# Fitting an Antibody Fv to the Toxin RelE

A tyrosine projects from a helix of RelE, a bacterial addiction module toxin, beside a loop rich in charged residues. This surface is the target of an antibody Fv made of two variable domains, VH and VL.

Target sequence: MVEKRLLWSGTSKADLKAFPADARRVAGYQLWLVQLGRNPDDWKPLPTVGIGVKEIRIHTGREHRVIYIASFGEGIYVLHAFEKKTRKTSKPDLELAGSRLREVIRRHRAREAERR

Starting Fv: VH: DVQLQESGPSLVKPSQTLSLTCSVTGDSITYRSWSWIRKFPGNRLEYMGFVFNPENLGYNPSLKSRISITRDTSKNQYYLDLNSVTTEDTATYYCANRAGYYWGQGTLVTVSA VL: DIVLTQSPATLSVTPGNSVSLSCRASQSIRFILHWYQQKSHESPRLLIKYASFRVSGIPSRFSGSGSGTDFTLSINSVETEDFGMYFCQQTLQENYTFGGGTKLEIK

Modelled complex:
């Protein structure tokens, strides 16, 4: 099967690379599953960020999240990667993912308009 | 805390359908993938398959003609149906989340005439 | 199907000693190998995910190592509660498979 490409929004690639080694390895594997058209092992939808947006949940002694969308034909956009603190909500993280999704949508619409 | 409980018959006759229910409490089944696993006499484990939703499921190829795994999110339950059973299907059946963190206690099903 | 071969089939140990359990895959599964413990009359218990990540609540005497085709579960200073069956599992392919198990028993 042909693997879909990973496309990185903002600092998401650097943020994922900054994960502790075990969390980084697991994150890479989960994204590889998504590239093959499979769901991650542990995920949930994030409709408050946008339709089709999903959150990979990574449990390695600490809690990490990778927010992505695979609805676009050009590939899978990794919108945000972060550590979830056990005492705090992720509101700023959801807002950042939302902002990056709006940029992705804006670029997609611009490409559609150019083809017309 | 997430808890899983298998229920169903402990004795099934050959050629019948083995039907089991996994009842899940402490979390919604909607956002996870859920599996059935069985342990044969002699301590061999076999992964049977999983369900996330009707468009995202998978079965062990050795069982694919006989197995169906379904769910009912309104009851927070998922199910195993194994058709045309033989004595070789005698095993302890477990439900578990696909990632393997939560398991039911298991239910022994004997297939005997 | 990816075949997982566990050895030895049975391992006898005196409590306090350390042991290593082997799991070998028929083809590379990278690091996508998990370890379970199953005691008599209990459900499997996940110990190690992804070759080396110890699951929350698992004692530190358990550790995992390896990649590719050769994997090891190590138990430092075996305690009496550790006796039972140990299974490895691969989840690289969607058709998950388990090893045949190693029985850890008192010497």
């Amino acid at each position: 099967m042909v693997e879909k490409r990973l496309l990185w929004s903002g600092t998401s690639k650097a943020d994922l690379k900054a994960f502790p080694a075990d969390a980084r390895r697991v994150a890479g594997y989960q994204l590889w599953l998504v590239q093959l058209g499979r769901n991650p092992d542990d995920w949930k939808p994030l409709p408050t960020v946008g339709i089709g947006v999903k959150e990979i949940r990574i449990h390695t002694g600490r809690e990490h999240r990778v927010i992505y969308i695979a609805s676009f034909g050009e590939g899978i956009y990794v919108l945000h990667a972060f550590e979830k603190k056990t005492r705090k909500t992720s509101k700023p993280d959801l807002e950042l993912a939302g902002s990056r999704l709006r940029e992705v949508i804006r670029r997609h619409r611009a490409r559609e308009a150019e083809r017309r | 805390d997430v808890q899983l409980q298998e229920s169903g018959p402990s004795l099934v006759k050959p050629s019948q359908t083995l039907s089991l229910t996994c009842s899940v409490t402490g979390d919604s089944i909607t956002y996870r993938s859920w599996s059935w696993i069985r342990k044969f006499p002699g301590n061999r484990l076999e992964y049977m398959g999983f369900v996330f939703n009707p468009e995202n499921l998978g079965y062990n190829p050795s069982l694919k003609s006989r197995i169906s795994i379904t769910r009912d999110t309104s009851k927070n339950q998922y199910y195993l149906d194994l058709n045309s059973v033989t004595t070789e299907d005698t095993a302890t059946y477990y439900c578990a989340n696909r990632a393997g963190y939560y398991w039911g206690q298991g239910t022994l099903v004997t297939v005997s005439a | 199907d990816i075949v997982l071969t566990q050895s030895p089939a049975t391992l006898s140990v005196t409590p306090g000693n350390s042991v290593s359990l082997s799991c070998r895959a028929s083809q590379s599964i990278r690091f996508i190998l998990h370890w379970y413990q199953q005691k008599s009359h209990e459900s499997p218990r996940l110990l190690i995910k992804y070759a080396s990540f110890r699951v929350s609540g698992i004692p530190s005497r358990f550790s995992g190592s390896g990649s590719g085709t050769d994997f090891t579960l190590s138990i430092n200073s075996v305690e009496t509660e550790d006796f039972g069956m140990y299974f490895c599992q691969q989840t690289l392919q969607e058709n998950y498979t388990f090893g045949g198990g190693t029985k850890l028993e008192i010497k």

Antibody residues are marked VH or VL and numbered sequentially along each chain; unmarked residues, including that tyrosine, Tyr29, belong to RelE. All structures and binding effects here come from computation, with nothing measured at the bench. Each round compares one mutation with the parent sequence, the best design up to that point.

## Loops around the site

Round 1 changes VL Phe53 to Ile in CDR-L2, where the phenyl ring rests on Thr60. Predicted binding is greatly improved, and the mutation enters the parent sequence. Isoleucine keeps that contact and adds Asp22, while VL Glu94 settles against Arg38. A compact, branched side chain probably fits here better than a ring.

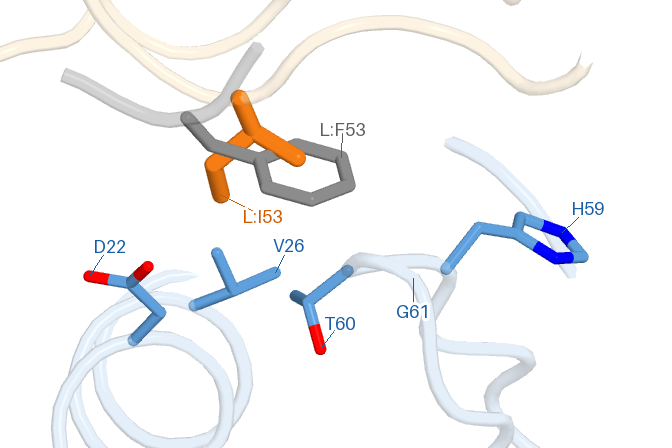
VL Phe53 (gray) to Ile (orange), with RelE residues including Asp22, Val26 and Thr60 in blue. Dashes in these pictures mark polar contacts in a single prediction; a bond that most other predictions lack is treated as absent in the text.

Round 2 takes VL Asn95 to Pro at a CDR-L3 position with no persistent target contact. Predicted binding is essentially unchanged, so asparagine stays. Proline finds no partner either, and VL Glu94 loses its packing on Arg38 at no evident cost.

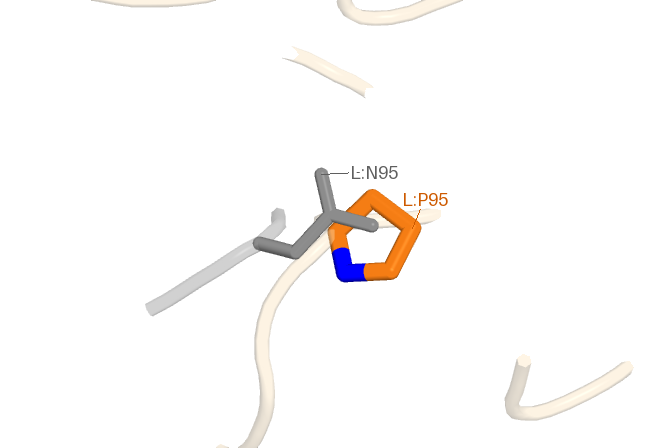
VL Asn95 to Pro, with no RelE residue near enough to draw.

In CDR-H1, VH Arg32 lies near the similarly charged Arg57, and round 3 mutates it to Gln. The calculation has no clear preference, and arginine remains. Glutamine only grazes Arg57, so it removes a possible repulsion but offers little in its place.

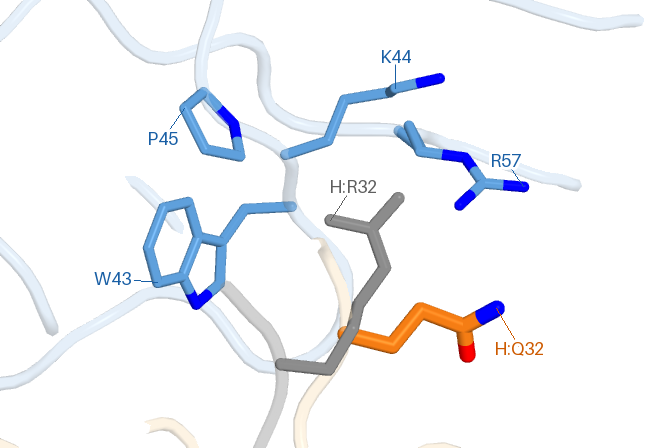
VH Arg32 to Gln near RelE Trp43, Lys44, Pro45 and Arg57.

## The helix face and neighboring strands

Round 4 changes VL Tyr50 to Arg. This CDR-L2 tyrosine lies against Val26 and Tyr29 and hydrogen-bonds to Gln30 and Asp41. The mutation is strongly disfavored by the calculation and is dropped. No reliable complex emerges, but a flexible cation plausibly cannot replace a ring that both packs and bonds.

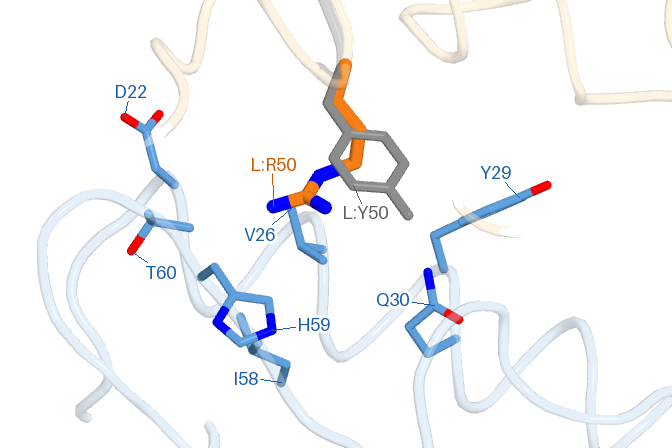
VL Tyr50 to Arg, overlaid on the parent's pose, near RelE Val26, Tyr29 and Gln30.

Round 5 changes VH Tyr31 to Asn, replacing a CDR-H1 ring that leans on Pro45. The calculation strongly favors this variant, which becomes the parent sequence. The asparagine packs against Lys44 and makes a backbone hydrogen bond to Arg57. Packing also appears between VH Arg32 and Arg57, VH Phe52 and Pro45, and VH Ala99 and Asp42. These scattered gains suggest that a smaller residue lets VH seat more closely.

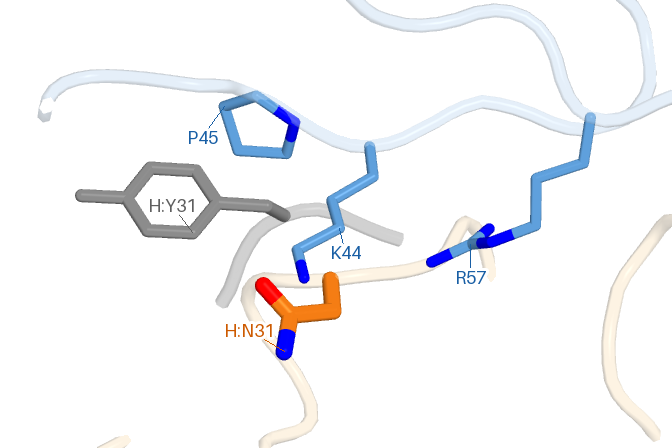
VH Tyr31 to Asn, with the earlier binder overlaid on the new pose, near RelE Lys44, Pro45 and Arg57.

VL Phe31, in CDR-L1, covers Arg25 and Tyr29; round 6 mutates it to Gln. Predicted binding is sharply reduced, and phenylalanine stays. Glutamine hydrogen-bonds to both residues and still touches Tyr29, but among other shifts, VL Leu92 leaves Tyr29 and VL Glu94 loses its salt bridge to Arg38. New hydrogen bonds, which must compete with water, apparently do not repay the loss of the ring.

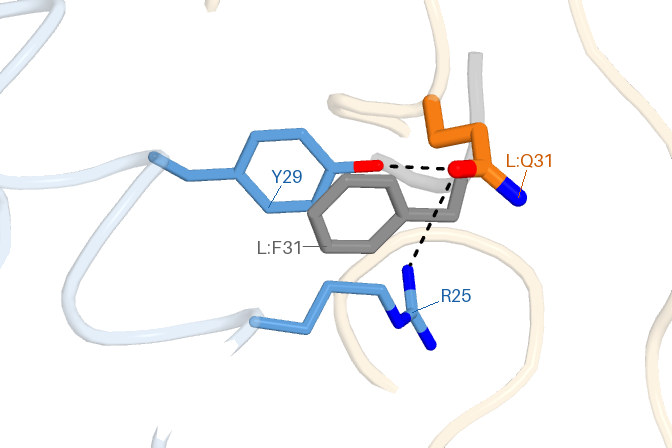
VL Phe31 to Gln beside RelE Arg25 and Tyr29.

Round 7 takes VH Phe52 to Arg in CDR-H2, where the ring contacts Trp43 and Pro45. The mutation is disfavored by the calculation and set aside. Arginine still lies against Trp43 and bonds to its backbone, but gives up Pro45. This nonpolar pair seems better served by phenylalanine.

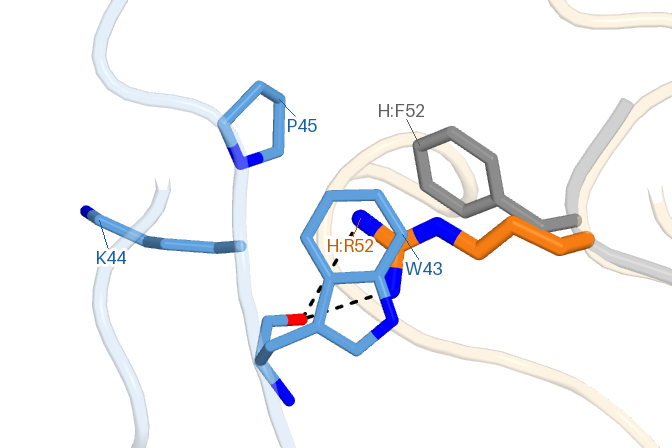
VH Phe52 to Arg beside RelE Trp43, Lys44 and Pro45.

Round 8 returns to the ring over Arg25 and Tyr29, changing VL Phe31 to Leu. The result is a large reduction in predicted binding, so the parent sequence stands. Leucine touches only Tyr29, which VL Ile32 and VL Leu92 both release as CDR-L1 picks up Trp32. Together with round 6, this suggests that the position needs a broad, flat ring and that hydrophobicity alone is insufficient.

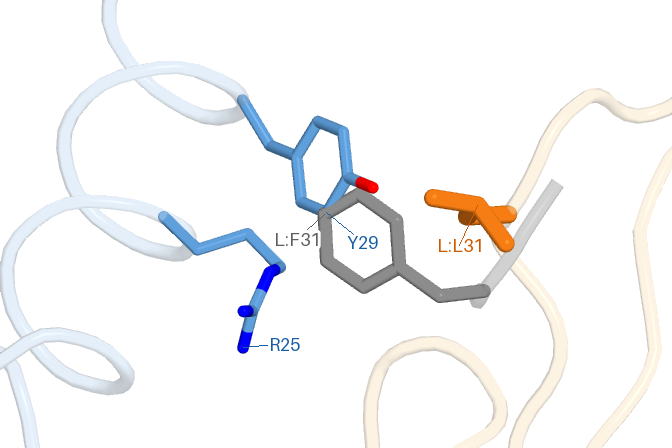
VL Phe31 to Leu beside RelE Arg25 and Tyr29.

The adjacent VL Ile32 also presses on Tyr29, and round 9 mutates it to Met. Predicted binding is reduced, and isoleucine is retained. Methionine contacts Leu33 instead. Although new contacts form elsewhere, VL Phe31 loses Arg25, VL Leu92 loses Tyr29 and VH Asn56 loses its bond to Asn39. The longer chain may unsettle the cluster around Tyr29.

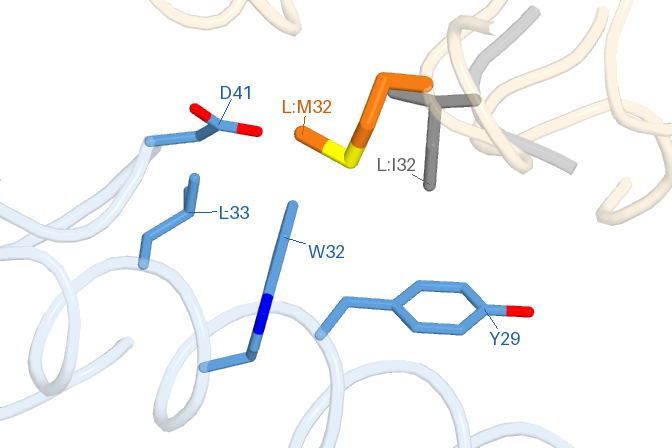
VL Ile32 to Met among RelE Tyr29, Trp32, Leu33 and Asp41.

## CDR-L2 and CDR-L3, between helix and charged loop

Round 10 changes VL Tyr96 to Arg in CDR-L3, where tyrosine just brushes Asp41. Predicted binding is improved, and the mutation is carried forward. Arginine forms a salt bridge with Asp41, as does the framework residue VL Lys49, while VH Arg98 bonds to the Pro40 backbone. Pairing the carboxylate with positive charge is the likely benefit.

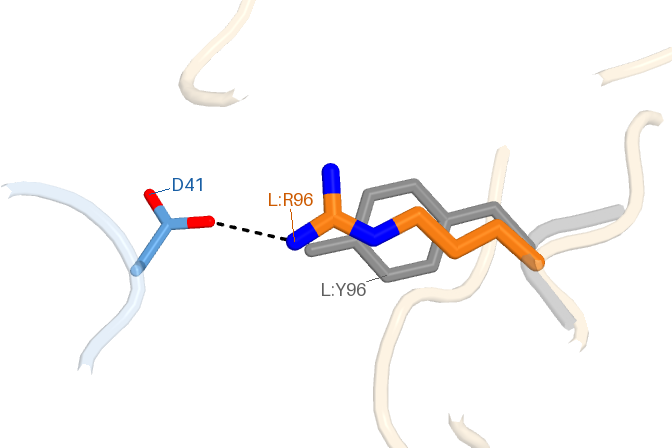
VL Tyr96 to Arg beside RelE Asp41.

Round 11 takes VL Tyr50 to Ile, replacing the side chain that meets Val26 and Tyr29 and bonds to Gln30. The calculation strongly disfavors it, and tyrosine stays. As with arginine, the pose is too uncertain to interpret. Both replacements lack the phenol group, which probably matters here.

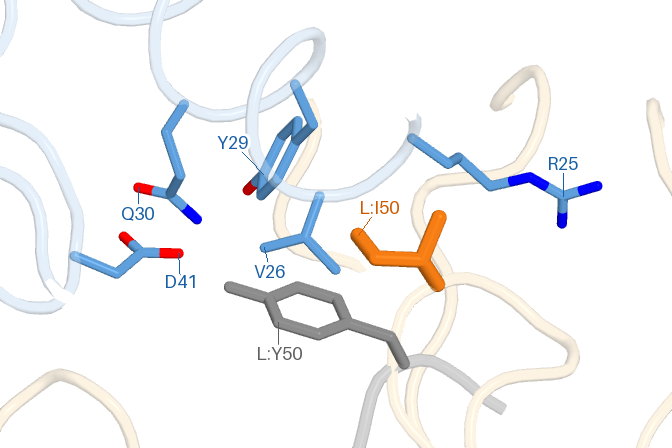
VL Tyr50 to Ile near RelE Val26, Tyr29, Gln30 and Asp41.

VL Gln93 makes only glancing contact with Arg38, and round 12 mutates it to Asp. Predicted binding holds level, so the parent sequence is kept. Aspartate forms no salt bridge, and nearby packing on Trp32 and Arg38 loosens. An opposite charge seems to need the right geometry to help.

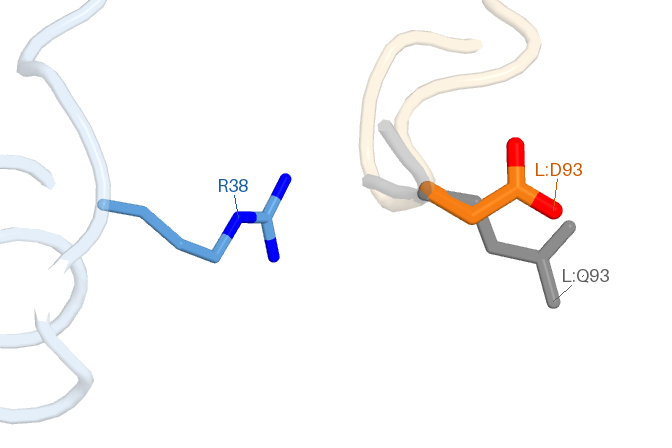
VL Gln93 to Asp near RelE Arg38.

Round 13 changes VL Ile53 to Leu at the contact with Asp22 and Thr60. The calculation rates the two about equally, and isoleucine remains. Leucine keeps both partners, suggesting that either branched shape fills the space.

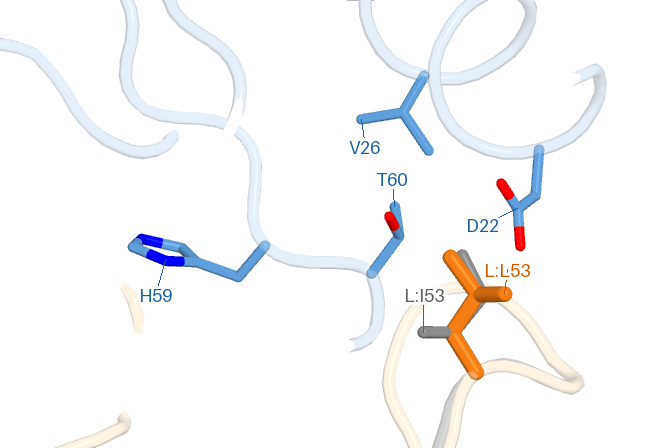
VL Ile53 to Leu among RelE Asp22, Val26, His59 and Thr60.

In round 14 the mutation is VL Leu92 to Tyr. The leucine touches Tyr29 and Trp32 and makes a backbone hydrogen bond to Arg38. Predicted binding is little changed, and leucine stays. Tyrosine keeps Trp32 and the bond, but it and VL Tyr50 lose contact with Tyr29. A new bond from VH Arg98 to the Asp41 backbone may compensate.

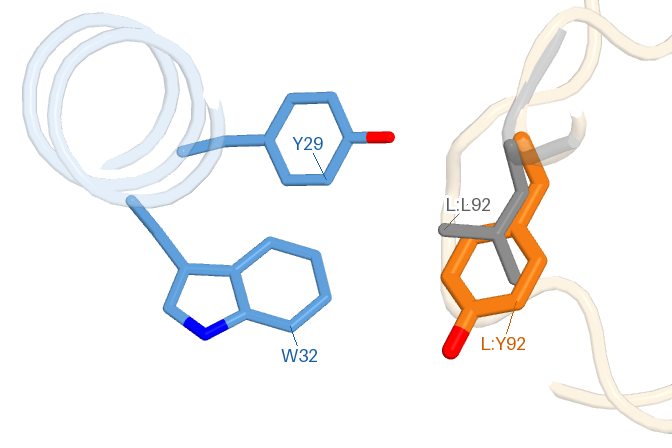
VL Leu92 to Tyr beside RelE Tyr29 and Trp32.

## Around RelE Arg38 and Asn39

VH Asn56, in CDR-H2, hydrogen-bonds to Asn39; round 15 mutates it to Tyr. This is disfavored by the calculation and is not kept. The ring rests on Asn39 and Trp43 without that bond. VL Tyr50 gains a bond to Asp41, but VH Arg98 loses Pro40 and VL Lys49 loses Asp41. The added bulk probably disturbs the polar network along this loop.

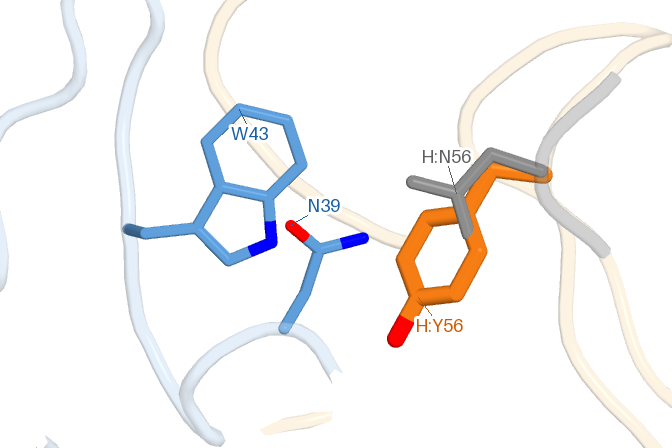
VH Asn56 to Tyr beside RelE Asn39 and Trp43.

Round 16 changes VL Gln93 to Leu, at the position that skims Arg38. Predicted binding is about the same, and glutamine is retained. Leucine hardly reaches Arg38 either, consistent with a side chain on the fringe of the interface.

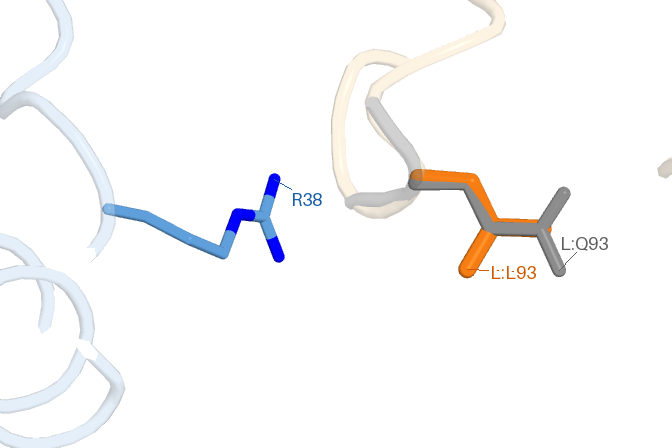
VL Gln93 to Leu near RelE Arg38.

Round 17 takes VH Asn56 to Lys, replacing the hydrogen-bond partner of Asn39. Predicted binding is reduced, so asparagine stays. Lysine loses the bond and approaches RelE's own Lys54, while VH Arg98 again releases Pro40. Repulsion may contribute, but the lost hydrogen bonds are what this variant shares with the tyrosine one.

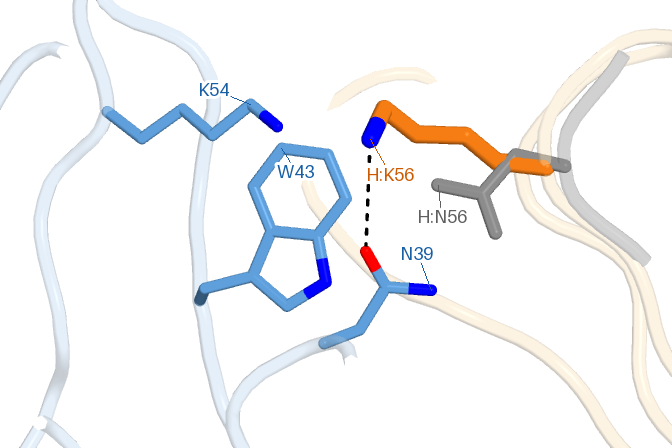
VH Asn56 to Lys near RelE Asn39, Trp43 and Lys54.

## The whole interface

The best design carries VL Phe53 to Ile, VH Tyr31 to Asn and VL Tyr96 to Arg, and its predicted binding is greatly improved over the start.

Final Fv: VH: DVQLQESGPSLVKPSQTLSLTCSVTGDSITNRSWSWIRKFPGNRLEYMGFVFNPENLGYNPSLKSRISITRDTSKNQYYLDLNSVTTEDTATYYCANRAGYYWGQGTLVTVSA VL: DIVLTQSPATLSVTPGNSVSLSCRASQSIRFILHWYQQKSHESPRLLIKYASIRVSGIPSRFSGSGSGTDFTLSINSVETEDFGMYFCQQTLQENRTFGGGTKLEIK

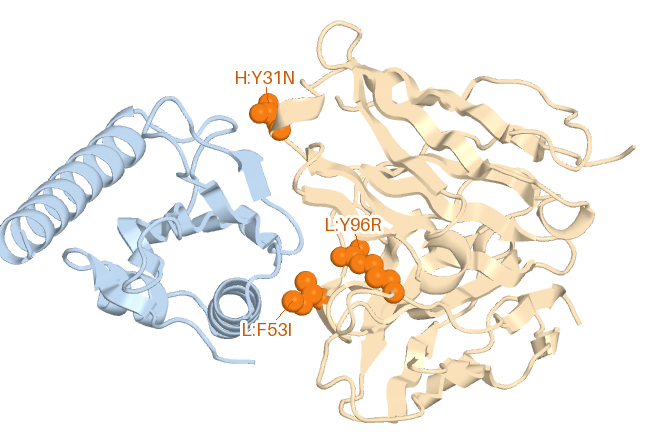
The final complex, with RelE pale blue, the Fv pale orange and the side chains that differ from the start as orange spheres.

On the RelE helix, the predictions favor aromatic rings at VL Phe31 and VL Tyr50, with branched VL Ile32 joining them against Tyr29. They prefer isoleucine or leucine at VL position 53, by Asp22 and Thr60. Over the strands, they favor compact VH Asn31 and nonpolar VH Phe52. Along the charged loop, the favored design supplies matched polar partners: VL Arg96 and VL Lys49 for Asp41, VL Glu94 for Arg38, and VH Asn56 for Asn39.

VH position 32 and VL positions 92, 93 and 95 tolerate the substitutions tried, without predicted gain. The calculations argue against giving up the Asn39 hydrogen bond for bulk or charge, putting arginine against Trp43 and Pro45, lengthening VL Ile32 and, above all, removing either ring beside Tyr29.